Replacements in a nanobody against a YdhG-like protein

The target is a YdhG-like domain-containing protein from Gammaproteobacteria.

Target sequence (possibly a single domain): MQSDIENKFDAYPADARQRLYEIRRLIFEMADELKLGVITEELKWGEASYCSKIGSPIRLDWKEKHPNQVSLFVHCQTQLMETYKELYADRLAFVGKREIQLPLSAPMPLTELRSCIAMALQYHQLKHLPLLGA

Starting nanobody (numbered sequentially along the chain): QVQLVESGGGLVQPGGSLRLSCAASGFDFSRYGMNWYRQVPGQGLEWVTSITHGGNPHYADSVKGRFTVSRDNPKSTVSLQMNSLKPEDTGVYYCMAVVYSPGLTFHWGQGTQVTVSS

Folding the sequences together gives this model.
Amino acid sequence: MQSDIENKFDAYPADARQRLYEIRRLIFEMADELKLGVITEELKWGEASYCSKIGSPIRLDWKEKHPNQVSLFVHCQTQLMETYKELYADRLAFVGKREIQLPLSAPMPLTELRSCIAMALQYHQLKHLPLLGA
Amino acid sequence: QVQLVESGGGLVQPGGSLRLSCAASGFDFSRYGMNWYRQVPGQGLEWVTSITHGGNPHYADSVKGRFTVSRDNPKSTVSLQMNSLKPEDTGVYYCMAVVYSPGLTFHWGQGTQVTVSS
């Protein structure tokens, strides 16, 4: 039986769907490498949401309005986006306080994305540090 | 391999000063923030100060105005100038770095003892 998230992603165009599953796989790989235990995967407000016990949620989606990209979202009231911008403004594209834009035409920026995911998944261990230790 | 080595601890009278140093190696020092923590007797580990990669310092309320953190990127060192020391500043002081690439790892020094006693 497919989950609600699988049903949602499988309805998207093939290239967006493939990229979203690649990022999902990366989130679970990072959680395993960092020994963070179970990742809660659920649909929240129409977006796929991923969270560890000690982290802040990561959300993934594709929007028809912007068909040539997928997005990774973080909680706007955390230090996450501020830190990402400080580290990766010349490497990643950002919108507002919660969105990383990931163009489908570009290779996935694995080095930067792994760090961003790790910070979100361990957010509560880092949140007392300015720029999450950057 | 990342290494952090603290030095400069010692015994000092209340009102005195000490300067701690942390020598860092094994990563691109200039790209990362550096942090000082302390283990106070009878208490847990306490954040004291941080300095970002860009040199912007941040302090716990208990040390503001008395402690100054600085970094020397060419020498890969972070320093903590501690003035107007109080008995409650007594503890083991640790240098810490969070290194991003890839993933995220925490690195701690061995600690240096600071004792403030008359």
């Amino acid at each position: 039986m497919q989950s609600d998230i699988e049903n949602k992603f499988d309805a998207y165009p093939a290239d967006a769907r493939q990229r979203l599953y690649e990022i999902r796989r990366l989130i679970f790989e990072m959680a395993d490498e960092l020994k963070l235990g179970v990742i809660t995967e659920e649909l929240k407000w129409g977006e796929a949401s991923y969270c560890s016990k000690i982290g802040s949620p990561i959300r993934l989606d594709w929007k028809e309005k912007h068909p040539n990209q997928v997005s990774l979202f973080v909680h706007c009231q955390t230090q996450l986006m501020e830190t990402y911008k400080e580290l990766y403004a010349d490497r990643l594209a950002f919108v507002g306080k919660r969105e990383i834009q990931l163009p489908l035409s570009a290779p996935m920026p694995l080095t930067e994305l792994r760090s961003c995911i790790a910070m979100a998944l361990q957010y509560h261990q880092l949140k007392h540090l300015p720029l999450l230790g950057a | 391999q990342v290494q952090l080595v603290e030095s400069g601890g010692g015994l000092v009278q209340p009102g005195g000063s000490l300067r701690l140093s942390c020598a860092a190696s094994g990563f691109d020092f200039s790209r990362y923030g550096m942090n000082w923590y302390r283990q106070v007797p009878g208490q847990g580990l306490e954040w004291v100060t941080s300095i970002t990669h860009g040199g912007n310092p941040h302090y716990a309320d208990s040390v503001k105005g008395r402690f100054t953190v600085s970094r020397d990127n060419p020498k890969s060192t972070v320093s903590l100038q501690m003035n107007s020391l109080k008995p409650e500043d007594t503890g083991v002081y640790y240098c810490m770095a969070v290194v991003y690439s890839p993933g995220l790892t925490f690195h701690w020094g061995q600690g240096t003892q600071v004792t403030v006693s008359s």

All structures are computed models, and all binding outcomes are predictions drawn from them rather than measurements.

1. For this binder, S50R is predicted to hinder binding severely. In the reference, the best design so far, S50 of CDR2 rests against target loop residue P130. The mutant cannot be placed reliably, perhaps because a long, charged arginine suits this nonpolar contact poorly.

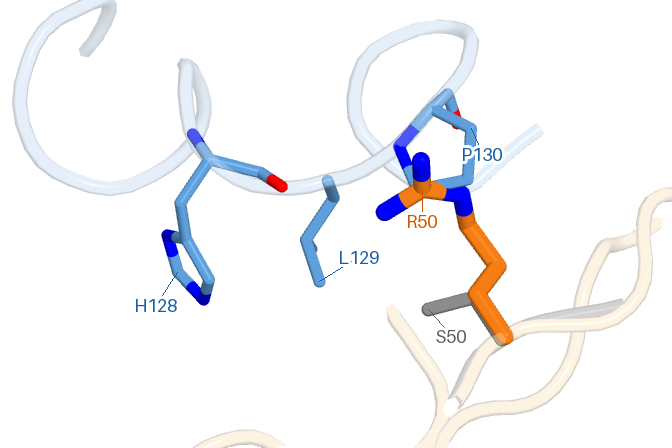
S50R on the reference pose near target H128, L129 and P130, with the old side chain gray, the new orange and the target blue. Only one of the repeated predictions is pictured each time, with dashes for its possible hydrogen bonds; a bond that most other predictions lack is treated as absent in the text.

2. The F106T mutant is expected to bind more weakly than the reference. F106 in CDR3 covers target L126, which the smaller, polar threonine fails to engage. Framework W47 also leaves target H128, and binder R31 approaches the like-charged target R91.

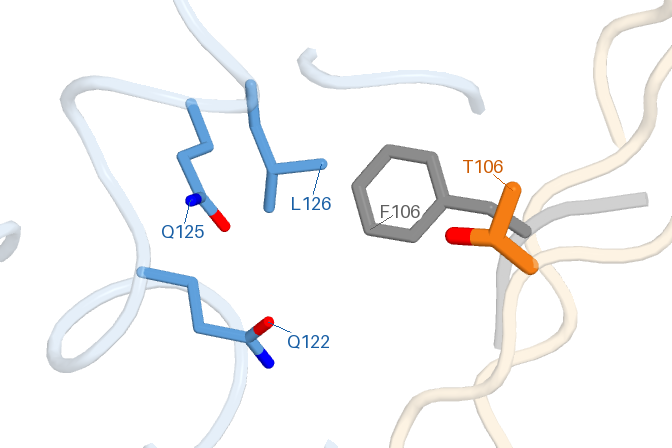
F106T with target Q122, Q125 and L126.

3. N35F/S101L/P102D seems to hurt predicted binding. In CDR1, F35 meets target P130 and G133 where asparagine only grazed L129, while L101 and D102 in CDR3 make marginal contacts. The pose shifts, breaking hydrogen bonds from binder G33 and Y37 to target G133 and H128, and the new contacts apparently do not compensate.

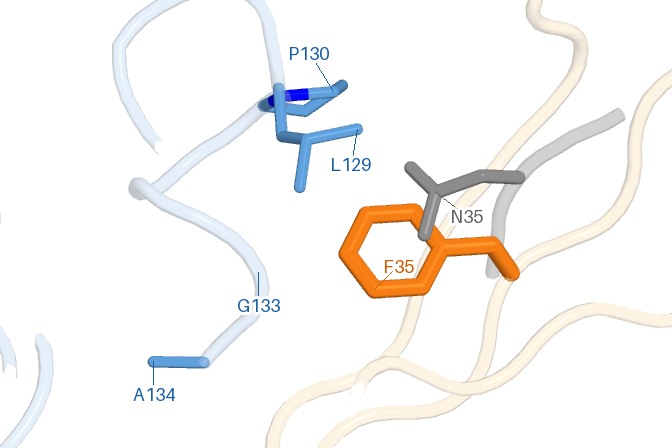
N35F with target L129, P130, G133 and A134.

4. S50F/H53N/P102W is expected to hinder binding greatly. In the reference, S50 contacts target P130, H53 of CDR2 hydrogen-bonds to target E86 and A134, and P102 has no stable partner. No trustworthy complex emerges, so the responsible replacement is unclear.

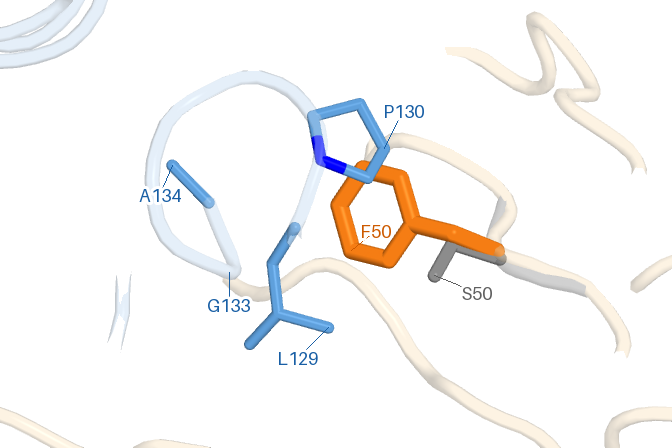
S50F on the reference pose near target L129, P130, G133 and A134.

5. The H53V/V98Q/Y100H mutant is predicted to bind far more weakly, and its placement is uncertain. Valine cannot form the side-chain hydrogen bond of H53 to target E86. In CDR3, more polar residues replace V98, against target L126, and Y100, against L87, M119 and A134, plausibly weakening hydrophobic packing.

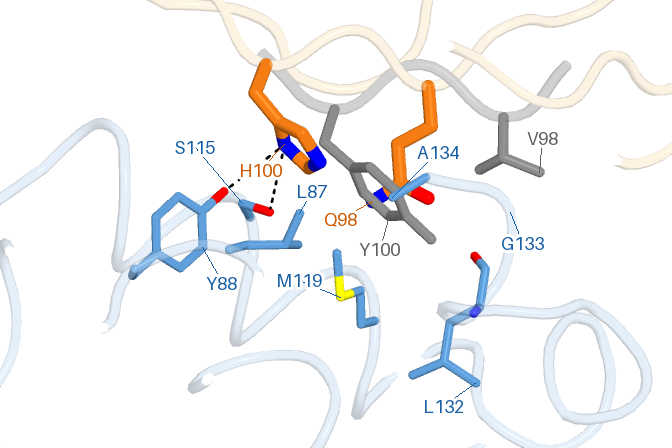
Y100H and V98Q with target L87, Y88, M119 and nearby residues.

6. R31D/Y100D/L104V seems very damaging to predicted binding and yields no dependable pose. R31 in CDR1 only brushes target L87, but Y100 and L104 in CDR3 share target M119, with L104 also reaching A118 and L126. Introducing a charge and a shorter side chain on this nonpolar surface is a likely cause.

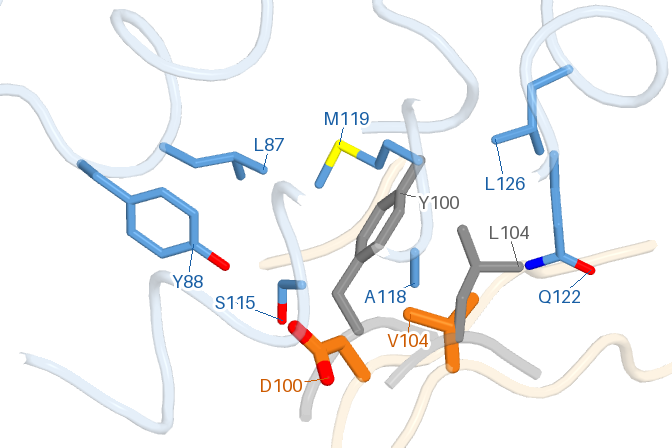
Y100D and L104V on the reference pose near target L87, A118, M119 and L126.

7. Y32I is predicted to help binding, and the mutant becomes the reference. Both tyrosine and isoleucine at this CDR1 position only skim target G133 and A134, so the contacts do not explain the gain.

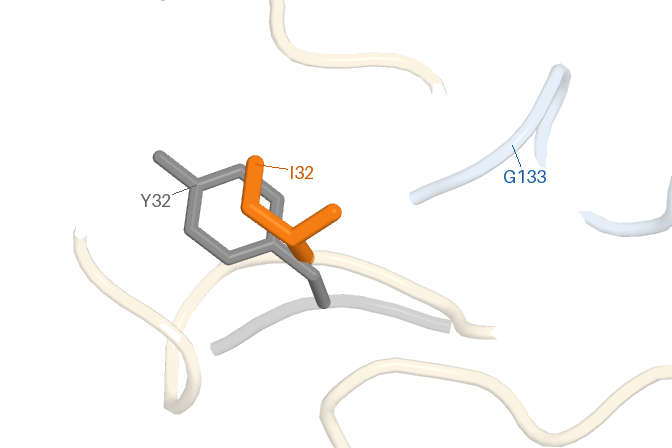
Y32I with target G133.

8. The I32L/T52V/G103L mutant is expected to bind more strongly, and all three replacements are carried forward. L32 remains peripheral. V52 in CDR2 keeps threonine's contacts with target P130 and L131 without the hydroxyl, and L103 in CDR3 reaches target L34 where glycine only grazed M30. Binder Y100 gains a hydrogen bond to the target A134 backbone, while L104 leaves target L126. The better nonpolar match may help, but no replacement is isolated.

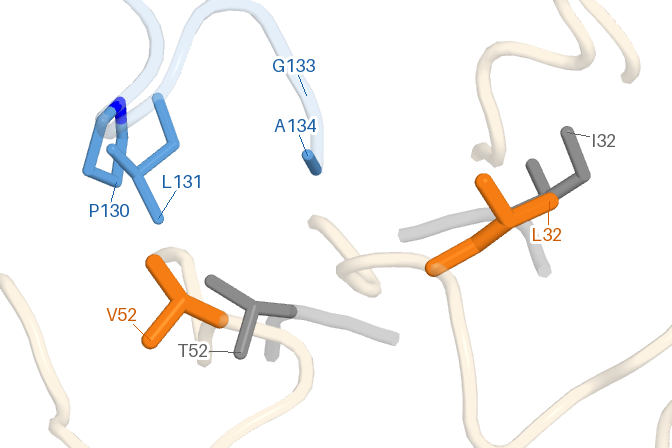
T52V and I32L with target P130, L131, G133 and A134.

9. G33F/L103S/L104A seems to hurt predicted binding badly, leaving the pose unresolved. Binder G33 in CDR1 bonds backbone to backbone with target G133 and A134, an approach that a phenyl ring could obstruct. The other replacements remove leucines that cover target L34, A118 and M119.

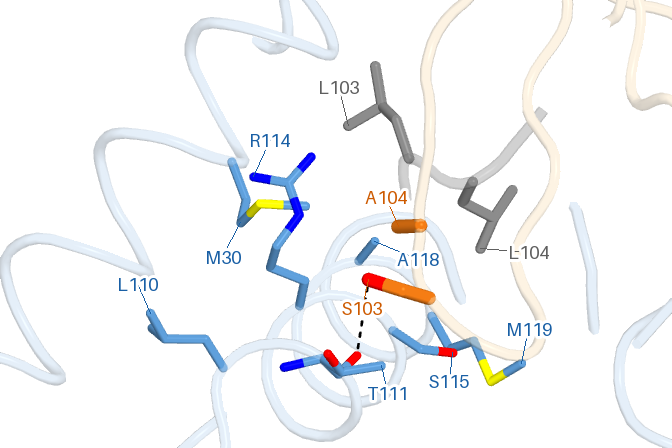
L104A and L103S with target M30, R114, A118, M119 and nearby residues.

10. R31I/S50L/S101Y is predicted to help binding and becomes the reference. S101 scarcely reached the target, whereas Y101 lies against helical residues M30, E33, L34 and R114 and hydrogen-bonds to E33. L50 contacts target L131 and A134 instead of P130, and I31 gives up arginine's bond to the target L87 backbone. The pose shifts: binder G33 loses its backbone bonds, N35 bonds to target G133, W47 meets P130 and V52 meets E86. The added packing may outweigh these losses.

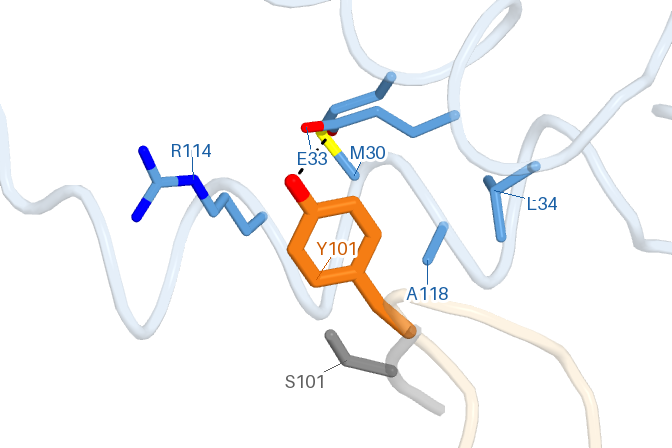
S101Y with target M30, E33, L34, R114 and A118, the old binder overlaid on the new pose.

11. The G33D/H53Y/Y101T mutant is expected to bind far more weakly than the reference. In a different pose, binder D33 forms a salt bridge with target R114 but sits near the like-charged E33. Y53 loses histidine's already faint contacts. T101 only brushes target L34, probably being too short to replace the tyrosine ring.

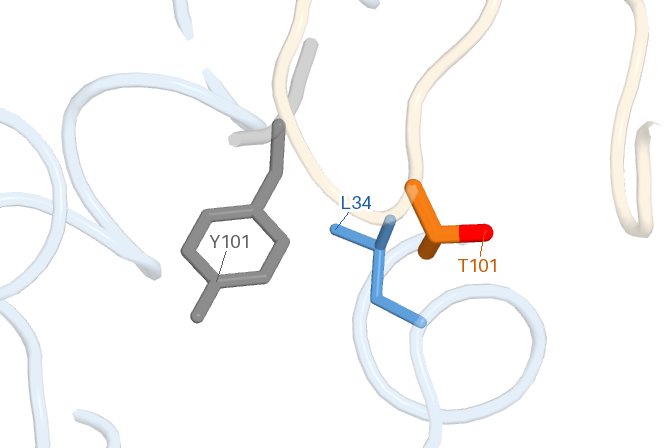
Y101T with target L34, the old binder overlaid on the new pose.

12. N35Y/Y101S/L103I seems to hurt predicted binding greatly. Y35 keeps the bond to the target G133 backbone and adds one to P130, but S101 retains only a trace of contact with target L34, and I103 stays marginal. Binder L50 and F106 also leave target A134 and L126. The extra loop contacts apparently cannot offset these losses.

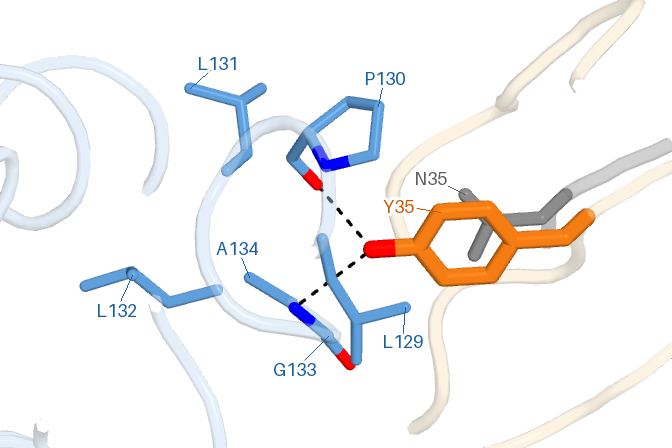
N35Y with the target loop from L129 to A134.

13. N35S/H58R/V98I is expected to hinder binding severely. In CDR2, R58 trades histidine's hydrogen bond to target E86 for salt bridges with E82 and E86, and I98 keeps valine's contact with target G133. S35, however, loses the bond to the G133 backbone, and binder F106 leaves target L126. Charge pairing does not rescue this combination.

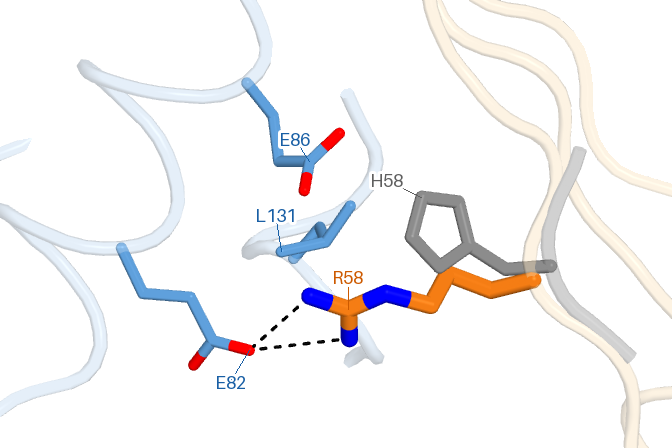
H58R with target E82, E86 and L131.

14. The V52Q/N56Y/Y100F mutant is predicted to bind much more weakly. Q52 still contacts target E86, but Y56 in CDR2 loses asparagine's hydrogen bond to it, and binder H58 loses its own. F100 still covers target M119 and L126 but lacks the hydroxyl for bonding to the L132 and A134 backbone. Lost polar anchoring is the likely cost.

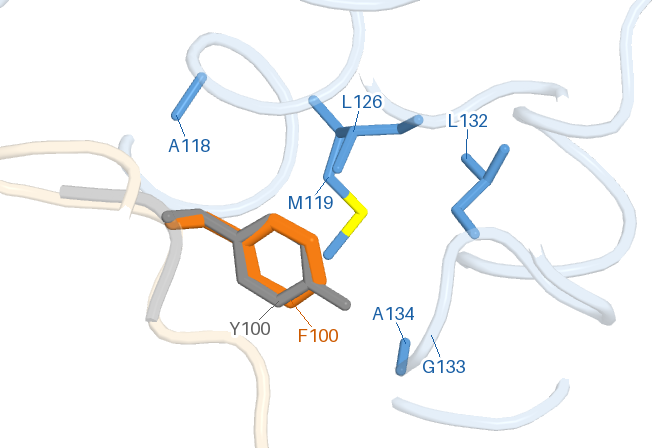
Y100F with target M119, L126, L132, A134 and nearby residues.

15. Y101G alone seems to hurt predicted binding drastically, and no credible pose remains. Glycine removes both the ring lying against target M30, E33, L34 and R114 and the hydroxyl bonding to E33. This isolates Y101 as important to the reference, although the added flexibility of glycine may contribute.

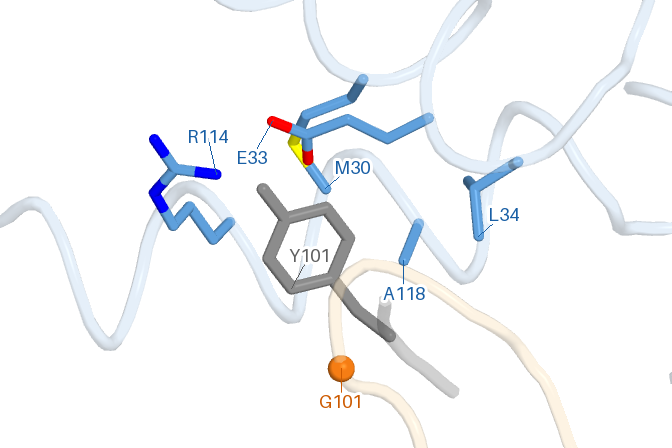
Y101G with target M30, E33, L34, R114 and A118.

16. N56T/L104F/F106L is predicted to hinder binding greatly. F104 contacts target Q122, Q125 and L126 as leucine does. T56 loses the hydrogen bond to target E86, and L106 leaves target L126 and only grazes L129. As with F106T, a smaller side chain appears unable to hold L126.

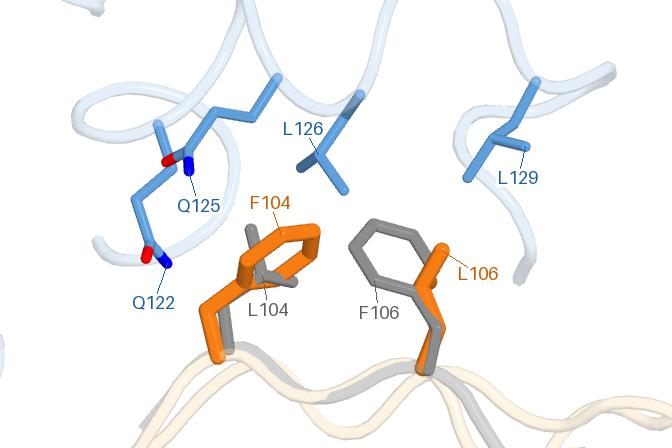
L104F and F106L with target Q122, Q125, L126 and L129.

17. The L50I/Y100M/Y101N mutant is expected to bind more weakly than the reference. I50 preserves leucine's contacts and adds target G133. M100 covers target M119 and L126 without bonding to L132 or A134, and N101 keeps only target L34. Binder L103 gains target K35, but L104 leaves Q122 and F106 leaves L126. The retained packing may limit the damage.

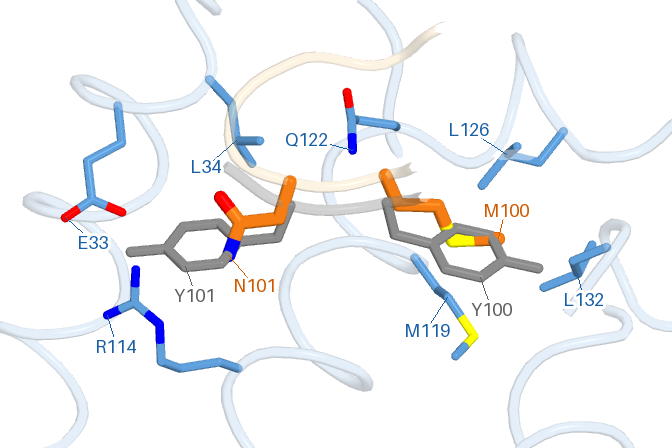
Y100M and Y101N with target E33, L34, R114, M119, L126 and nearby residues.

18. G33V/I51D/Y100L seems to hurt predicted binding heavily, with no reliable placement. Binder G33 and I51, the latter in CDR2, only skim the end of the target loop. Bulk or charge there could disturb the fit or the nanobody's fold, and leucine cannot make the hydroxyl bonds of Y100.

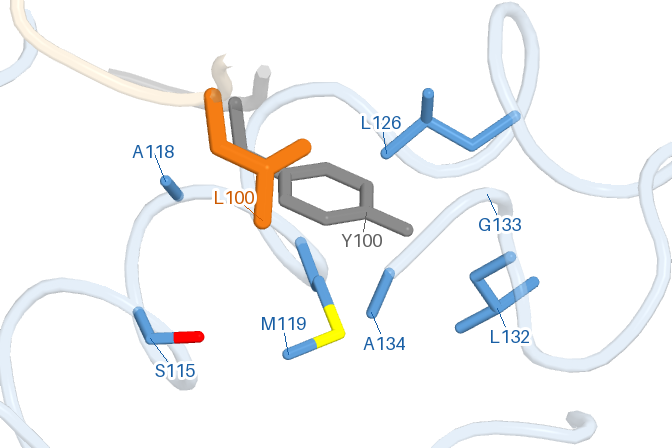
Y100L with target M119, L126, L132, A134 and nearby residues.

The best design is mutant 10, which carries R31I/Y32L/S50L/T52V/S101Y/G103L relative to the start. It is predicted to bind far better than the starting nanobody, and its interface is modeled with confidence.

Final sequence: QVQLVESGGGLVQPGGSLRLSCAASGFDFSILGMNWYRQVPGQGLEWVTLIVHGGNPHYADSVKGRFTVSRDNPKSTVSLQMNSLKPEDTGVYYCMAVVYYPLLTFHWGQGTQVTVSS

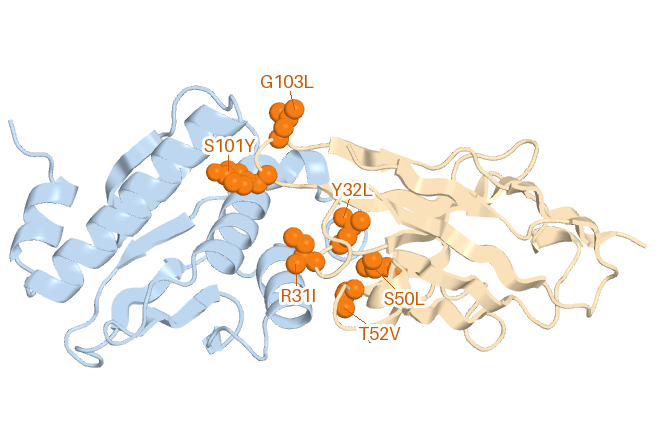
The final complex, with the target pale blue, the binder pale orange and side chains that differ from the start as orange spheres.

On the target's helices, the predictions favor large CDR3 side chains that combine packing with hydrogen bonding. Binder Y101 covers target M30, E33, L34 and R114 and bonds to E33. Y100 covers target M119 and L126 and bonds to Q122 and the backbone of L132 and A134. L104 and F106 complete the cover around target L126. Single replacements support Y101 and F106, while the other assignments rest on contacts and combined mutants.

Along the target loop from P130 to A134, the predictions favor nonpolar residues at binder W47, L50 and V98, with N35 bonding to the G133 backbone. Target E86 is served by the neutral hydrogen-bonding residues N56 and H58, with V52 alongside. The models disfavor arginine at binder position 50 and smaller side chains at 101 and 106. Less certainly, they argue against replacing Y100, enlarging G33 or exchanging the polar anchors at 35, 56 and 58.